Scientist: What surface does this minibinder cover on the bacterial DUF2384 domain-containing protein?

The target: MNIADLARLAEHNQLRHEHTLVDMFDALRSIDPEVAEQTIYVFGDRTKAARWLTGPIKSLGGVRPLQVLAEGKREDVLRVLHQIGHGVYG

The starting binder: GPSPREEALRRLVLAYIDRLEVLARERRAIRAELRSELGPEIPAEAQAREREEILRAIGRRYGLSPEQVEAAFELYVAQDEDGDVSVDVVRDLV

This is the structural model for those sequences.
């Protein structure tokens, strides 16, 4: 596959990723608006909030925050968000 | 049993995490091919310094839009930490 084709695939992948994150975040917002609003407050926009929710993070033992929410450990996610948002680093 | 909110969150995870992982695998495959096509590895410090030159060369040679060039270059230079989005996002915000 040549570089021009690879660049087009890279752009399409990036656009699909961003659309998927936004769609997921909007669905989360209807399910748990408090968590959704706290992640926007901390991270500034839906895409950054969604990236945080779907990426493994060390402060939750390498588990994705969205998965922690789904496991019923919502308060662990809110605690981490509060720590980030209020400048507690350790 | 799980609350209706917890059940809805489980469905959300099932609907989206697998899709995001598929896109991440595609991204890694595209990165590997870009590194193969653009030639030998450039040391990380040289990659940062030469970014503008690489972007200009790609754009001129292949007739690509700035968005296409930027997307390709970001994959070309990405490191293993690229998968740890939450850490990078936090640092950008604070």
């Amino acid at each position: 596959m040549n570089i021009a084709d690879l660049a087009r695939l890279a752009e399409h992948n990036q656009l699909r990723h961003e659309h998927t994150l936004v769609d997921m975040f909007d669905a989360l917002r209807s399910i748990d608006p408090e968590v959704a609003e706290q992640t926007i407050y901390v991270f500034g926009d839906r895409t950054k909030a969604a990236r945080w929710l779907t990426g493994p993070i060390k402060s939750l033992g390498g588990v994705r925050p969205l998965q922690v929410l789904a496991e019923g450990k919502r308060e662990d996610v809110l605690r981490v968000l509060h720590q980030i948002g209020h400048g507690v680093y350790g | 049993g799980p609350s209706p909110r917890e059940e809805a969150l489980r469905r959300l995870v099932l609907a989206y995490i697998d899709r995001l992982e598929v896109l991440a695998r595609e991204r890694r495959a595209i990165r590997a091919e870009l590194r193969s096509e653009l030639g030998p590895e450039i040391p990380a410090e040289a990659q940062a310094r030469e970014r503008e030159e690489i972007l200009r060369a790609i754009g001129r040679r292949y007739g690509l839009s700035p968005e296409q060039v930027e997307a390709a270059f970001e994959l070309y230079v990405a490191q293993d930490e690229d998968g740890d989005v939450s850490v990078d996002v936090v640092r950008d915000l604070v």

Colleague: A mostly helical surface, with hydrophobic patches among polar and charged side chains. All the structures and binding effects here come from computation rather than experiment.

Scientist: The first step changes the binder by I17V, E33A, E37Q and L64M. What happens?

Colleague: I17 touches target T54 and R64, E33 target L6, E37 target I3, and L64 target A4 and A7. Predicted stability is essentially unchanged, so the start remains the parent, the design we build on. Q37 adds a hydrogen bond to the target's M1 backbone, perhaps offsetting reduced packing by V17 and M64.

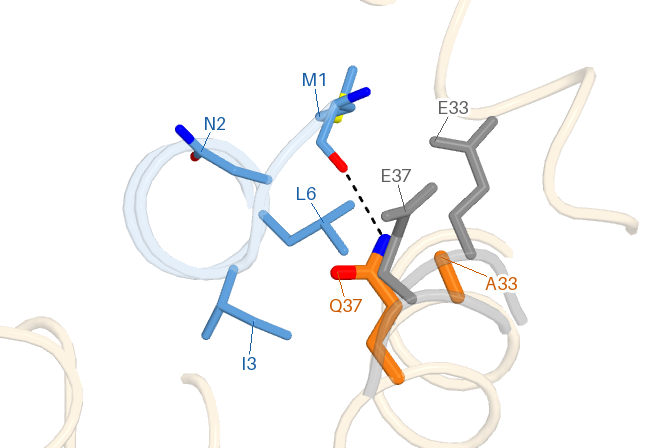
E37Q and E33A beside target M1, N2, I3 and L6, with old side chains gray, new ones orange and target residues blue. The close-ups each come from a single predicted structure, whose polar contacts are dashed; some don't hold up in repeat predictions, and the text doesn't count them.

Scientist: What about R10M, G83R and V85Q?

Colleague: R10 hydrogen-bonds to the target's A70 backbone, G83 grazes target P56, and V85 rests on target R51. The predicted loss is large. M10 cannot make that bond, and neither new loop residue holds the target; either effect could contribute.

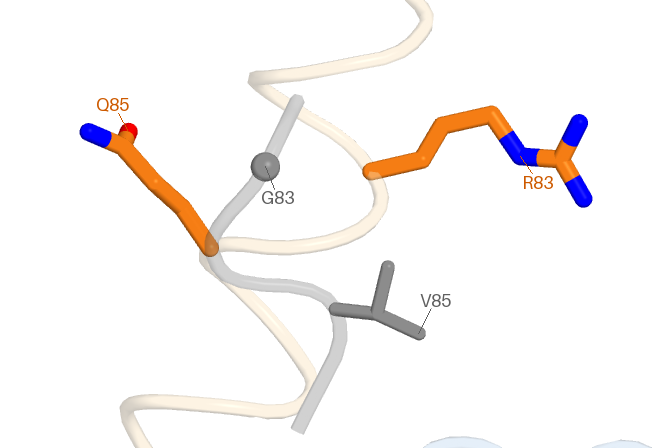
V85Q and G83R, with the old binder overlaid on the new pose and no target residue near enough to draw.

Scientist: And R27H, Y62L, L64F and S86Q?

Colleague: R27 grazes target N13, Y62 and L64 cover target I3, A4 and A7, and S86 meets target I57. This is predicted to destabilize the complex. L62 moves to target A7 and F64 to target E11, while binder A71 and L75 lose packing, suggesting a disturbed fit along the target's first helix.

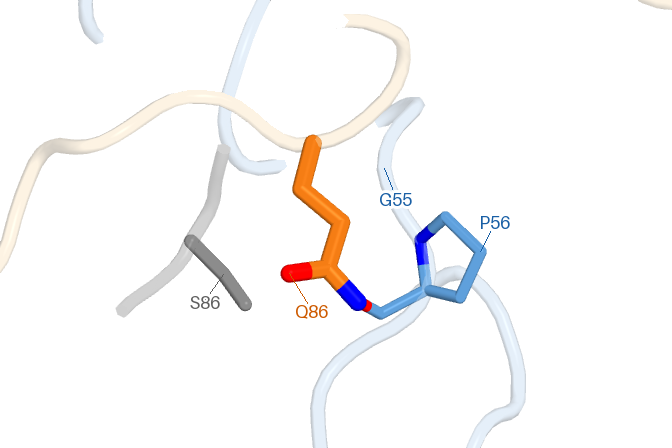
S86Q near target G55 and P56, with the old binder overlaid on the new pose.

Scientist: How do Y16F, E37I and Q47N fare?

Colleague: Y16 lies against target T20, D23 and M24, and E37 against target I3; Q47 has no lasting contact. A predicted gain makes this the parent. F16 and I37 keep those partners, and binder R19 gains a salt bridge to target D23, though binder I17 loses its contacts. Less polar side chains plausibly suit the target's methionine and isoleucine, but no change is isolated.

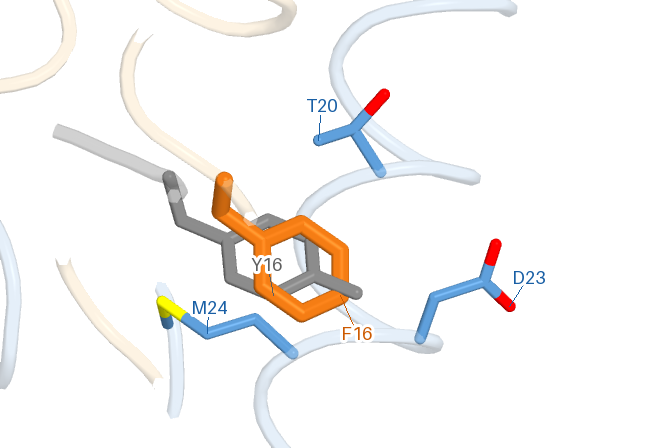
Y16F beside target T20, D23 and M24.

Scientist: What follows from E6D, F16L, R51V and A71Q?

Colleague: E6 touches target G72, F16 the patch just described, and A71 target A10 and E11; binder R51 sits outside the interface. The prediction is level, so the parent stays. L16 keeps only target M24, Q71 only target E11, and D6 loosens. New packing by binder R5 and L20 may compensate.

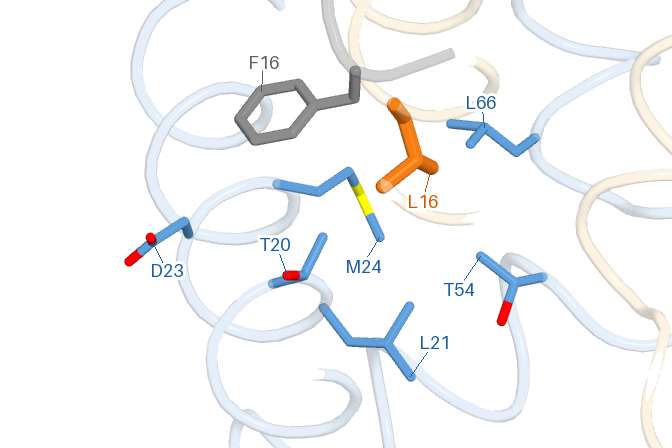
F16L among target T20, L21, D23, M24, T54 and L66.

Scientist: And E6Y, L9K, L64Y and D88L?

Colleague: E6 meets target G72, L9 target I31, L69 and A70, and L64 target A4 and A7; D88 is unengaged. This brings a predicted loss. The binder shifts, and K9 leaves target L69 and A70. K9 and Y64 both hydrogen-bond to the target backbone, but that may not repay placing a charge on a hydrophobic patch.

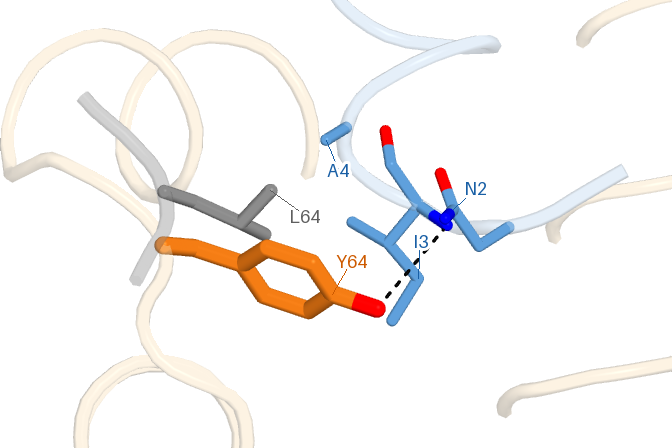
L64Y near target N2, I3 and A4, with the old binder overlaid on the new pose.

Scientist: Suppose we combine E6D, L12F, F16L and Q68K?

Colleague: E6 and F16 start as before, L12 covers target M24, A27, L28 and I31, and Q68 touches target A7 and E11. Predicted stability hardly moves. F12 covers the same patch and K68 forms a salt bridge with target E11, possibly balancing contacts lost elsewhere.

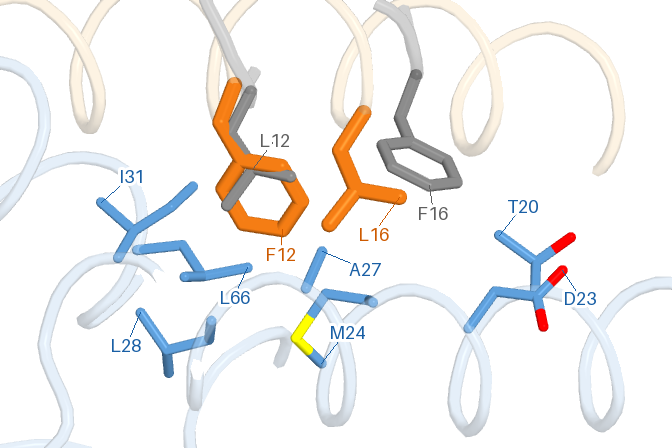
L12F and F16L among target T20, D23, M24, A27, L28, I31 and L66.

Scientist: What about L12F with R19A, I30L and L34A?

Colleague: L12 occupies that patch, R19 bonds to target T20 and D23, I30 touches target L9 and A10, and L34 target L6. The predicted effect is neutral. A19 loses the bonds, F12 also reaches target L66, and L30 and A34 stay in contact. The salt bridge seems dispensable, or added packing replaces it.

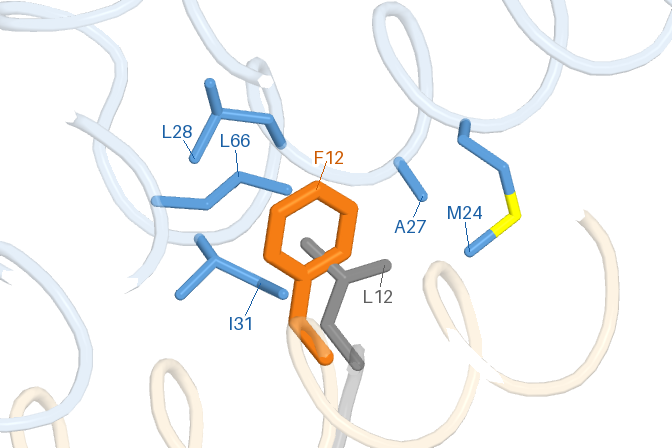
L12F against target M24, A27, L28, I31 and L66.

Scientist: And R5K, V13E, D92Q and L93H?

Colleague: R5 touches target D32 and R74, V13 target L66, and L93 target Q67 and A70; D92 has no steady partner. The prediction roughly matches the parent's. K5 remains near the like-charged target R74, E13 adds target Q67 and A70, and H93 lets go, perhaps an even trade.

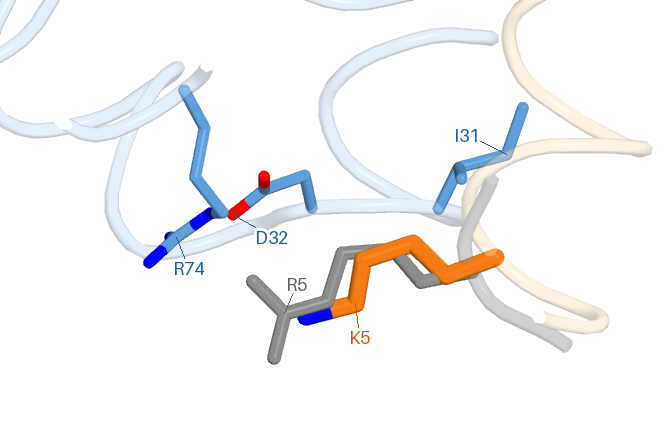
R5K beside target I31, D32 and R74.

Scientist: What do R27Y, I30V, E41A and E67R do?

Colleague: R27 rests on target N13, I30 on target L9 and A10, and E67 grazes target E11; E41 is unengaged. They are predicted to destabilize the complex, even though R67 forms salt bridges with target E11 and E18. V30 keeps its partners, but Y27 only skims target N13, which may cost more than the bridges return.

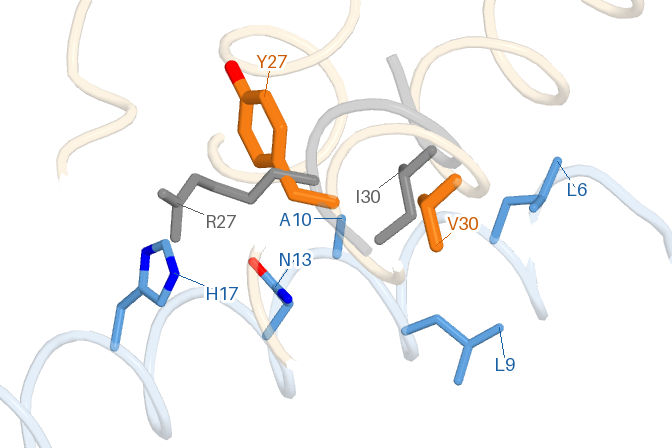
I30V and R27Y near target L6, L9, A10, N13 and H17.

Scientist: How about L20E, L55F, Q79E and D92A?

Colleague: Only L20 holds the target, at T20. This step is predicted to stabilize the complex and becomes the parent. E20 hydrogen-bonds to target H17 and binder R27 to target N13, while binder F16 trades target D23 for L21 and T54. Glutamate probably suits this polar stretch, though the other changes could act indirectly.

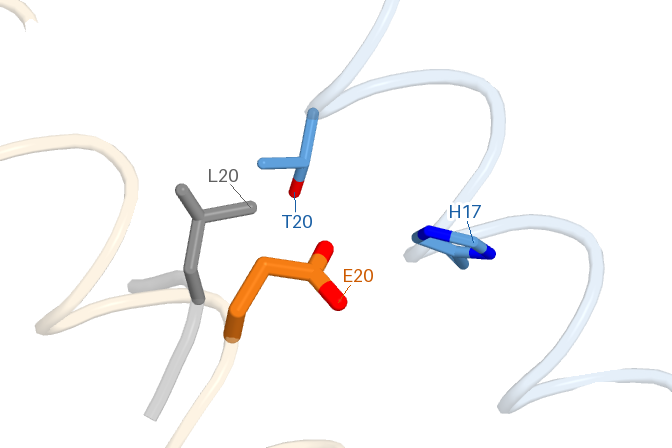
L20E beside target H17 and T20.

Scientist: And I17V, V22E, R51V and V87A?

Colleague: V22 brushes target R16, and the others have no lasting contact. There is a predicted gain, and all four carry forward. E22 forms a salt bridge with target R16, and binder E74 hydrogen-bonds to target Q14. Charge pairing is the likeliest explanation, since I17V and R51V also appear in neutral steps.

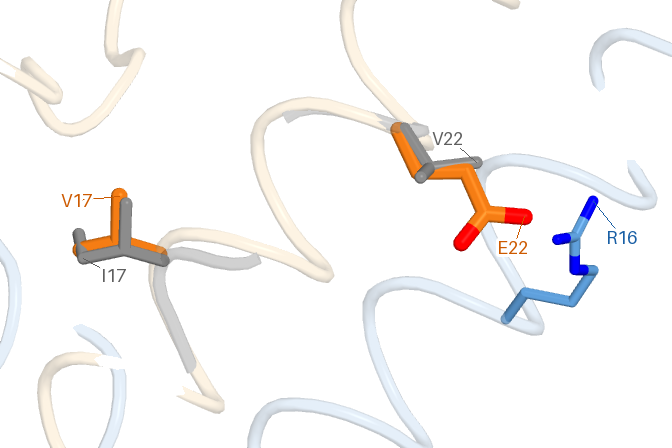
V22E and I17V with target R16.

Scientist: What comes of E26Q, E33R and E67S?

Colleague: E26 bonds to target N13 and R16, E33 touches target L6, and E67 lies against the like-charged target E11. No real difference is predicted. Q26 keeps its hydrogen bond but loses the salt bridge, R33 keeps its packing, and S67 replaces repulsion with a hydrogen bond. These effects may cancel.

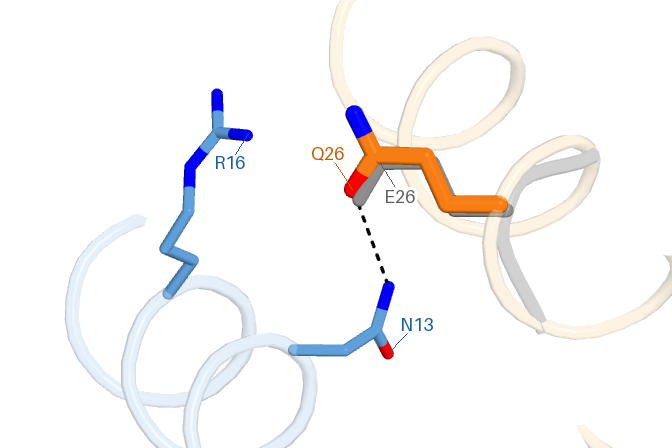
E26Q beside target N13 and R16.

Scientist: And L12V, V13A, I30A and A72E?

Colleague: L12 covers its hydrophobic patch, V13 target L66, I30 target L6, L9 and A10, and A72 target A7. This is predicted to destabilize the complex greatly. V12 loses target L28 and I31, A30 keeps only target L9, and E72 puts a charge against target L6 and A7, albeit with a backbone hydrogen bond. Thinner hydrophobic packing probably contributes.

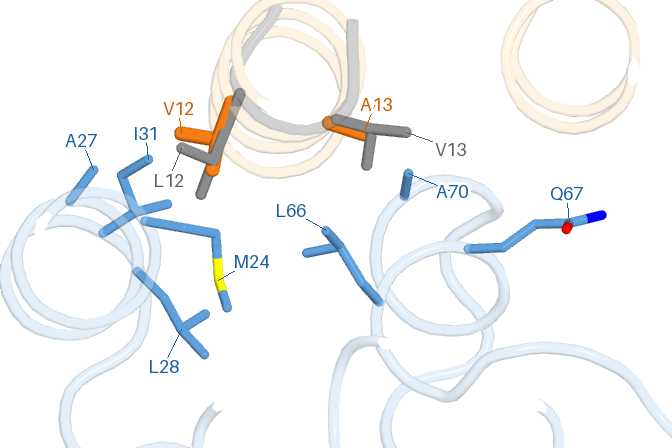
L12V and V13A among target M24, A27, L28, I31, L66, Q67 and A70.

Scientist: What about F16Y, D18E, N47Q and V51R?

Colleague: Only F16 engages the target, at T20, L21, M24 and T54. The result is a predicted loss. Y16 keeps every partner, so contacts don't explain it. Burying a hydroxyl may be costly, but binder position 47 changes in both tyrosine comparisons too.

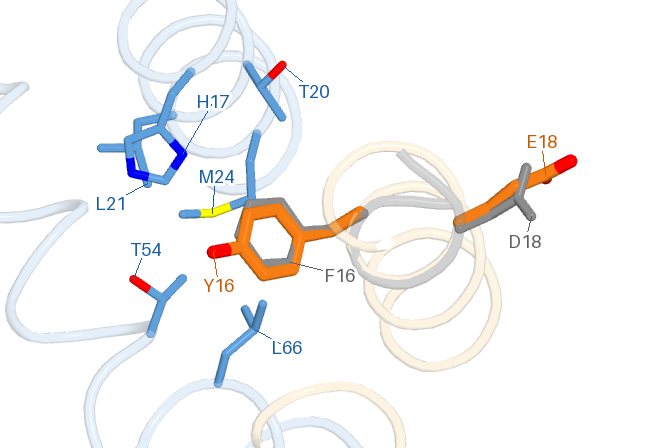
F16Y and D18E near target H17, T20, L21, M24, T54 and L66.

Scientist: How do L12F, E33R, Q68K and A71K fare?

Colleague: L12 and E33 start as before, Q68 touches target A7, R8 and E11, and A71 target A10, E11 and Q14. A large loss is predicted. F12 drops target L28, K68 loses a hydrogen bond to target E11 and nearly detaches, and K71 keeps only that glutamate. The first three changes also occur in neutral steps, so suspicion falls on K71 or the neighboring lysines together.

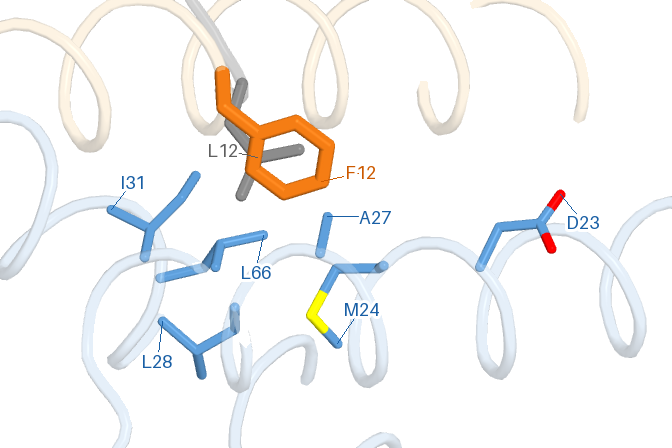
L12F beside target D23, M24, A27, L28, I31 and L66.

Scientist: And E6Y, L12M and L93K?

Colleague: E6 touches target G72, L12 its usual patch, and L93 target Q67. Predicted stability holds steady, and the parent stays. Y6 hydrogen-bonds to the target's A70 backbone, M12 keeps most of the patch, and K93 meets target E71. Lost packing by binder L9 may offset the new bond.

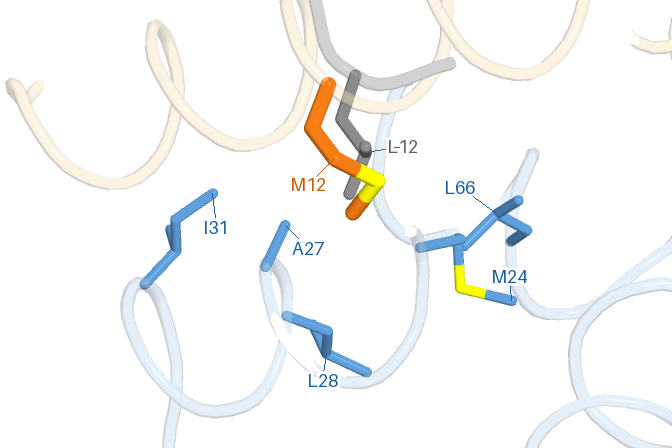
L12M against target M24, A27, L28, I31 and L66.

Scientist: Which design is best overall?

Colleague: The one carrying Y16F, I17V, L20E, V22E, E37I, Q47N, R51V, L55F, Q79E, V87A and D92A, a large predicted gain over the start, with a confidently modelled interface.

Its sequence: GPSPREEALRRLVLAFVDREEELARERRAIRAELRSILGPEIPAEANAREVEEIFRAIGRRYGLSPEQVEAAFELYVAEDEDGDVSADVVRALV

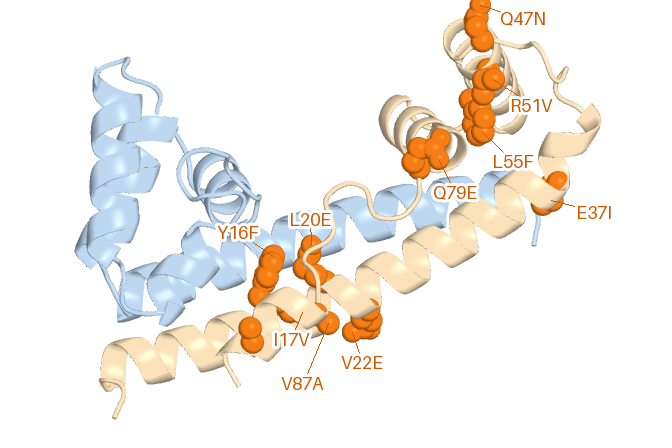
The whole complex, target pale blue and binder pale orange, with side chains that differ from the start as orange spheres.

Scientist: So what does this target want from a binder?

Colleague: The predictions favor a long helix with hydrophobic contacts at both ends and polar ones between. Binder L9, L12 and F16 cover the patch around target M24 and I31, with phenylalanine or methionine tolerated at 12, while binder I30 and I37 cover target L6, L9 and I3. In the middle, binder E20, E22 and R27 pair with target H17, R16 and N13 respectively. Alongside, binder Q68 hydrogen-bonds to target E11, and small A71 and A72 fit closely against the target's first helix.

Because the changes come in groups, the cautions are inferences: avoid charges at binder 9, 71 and 72, aromatic rings at 27 and 64, tyrosine at 16, and shrinking 12 and 30 together.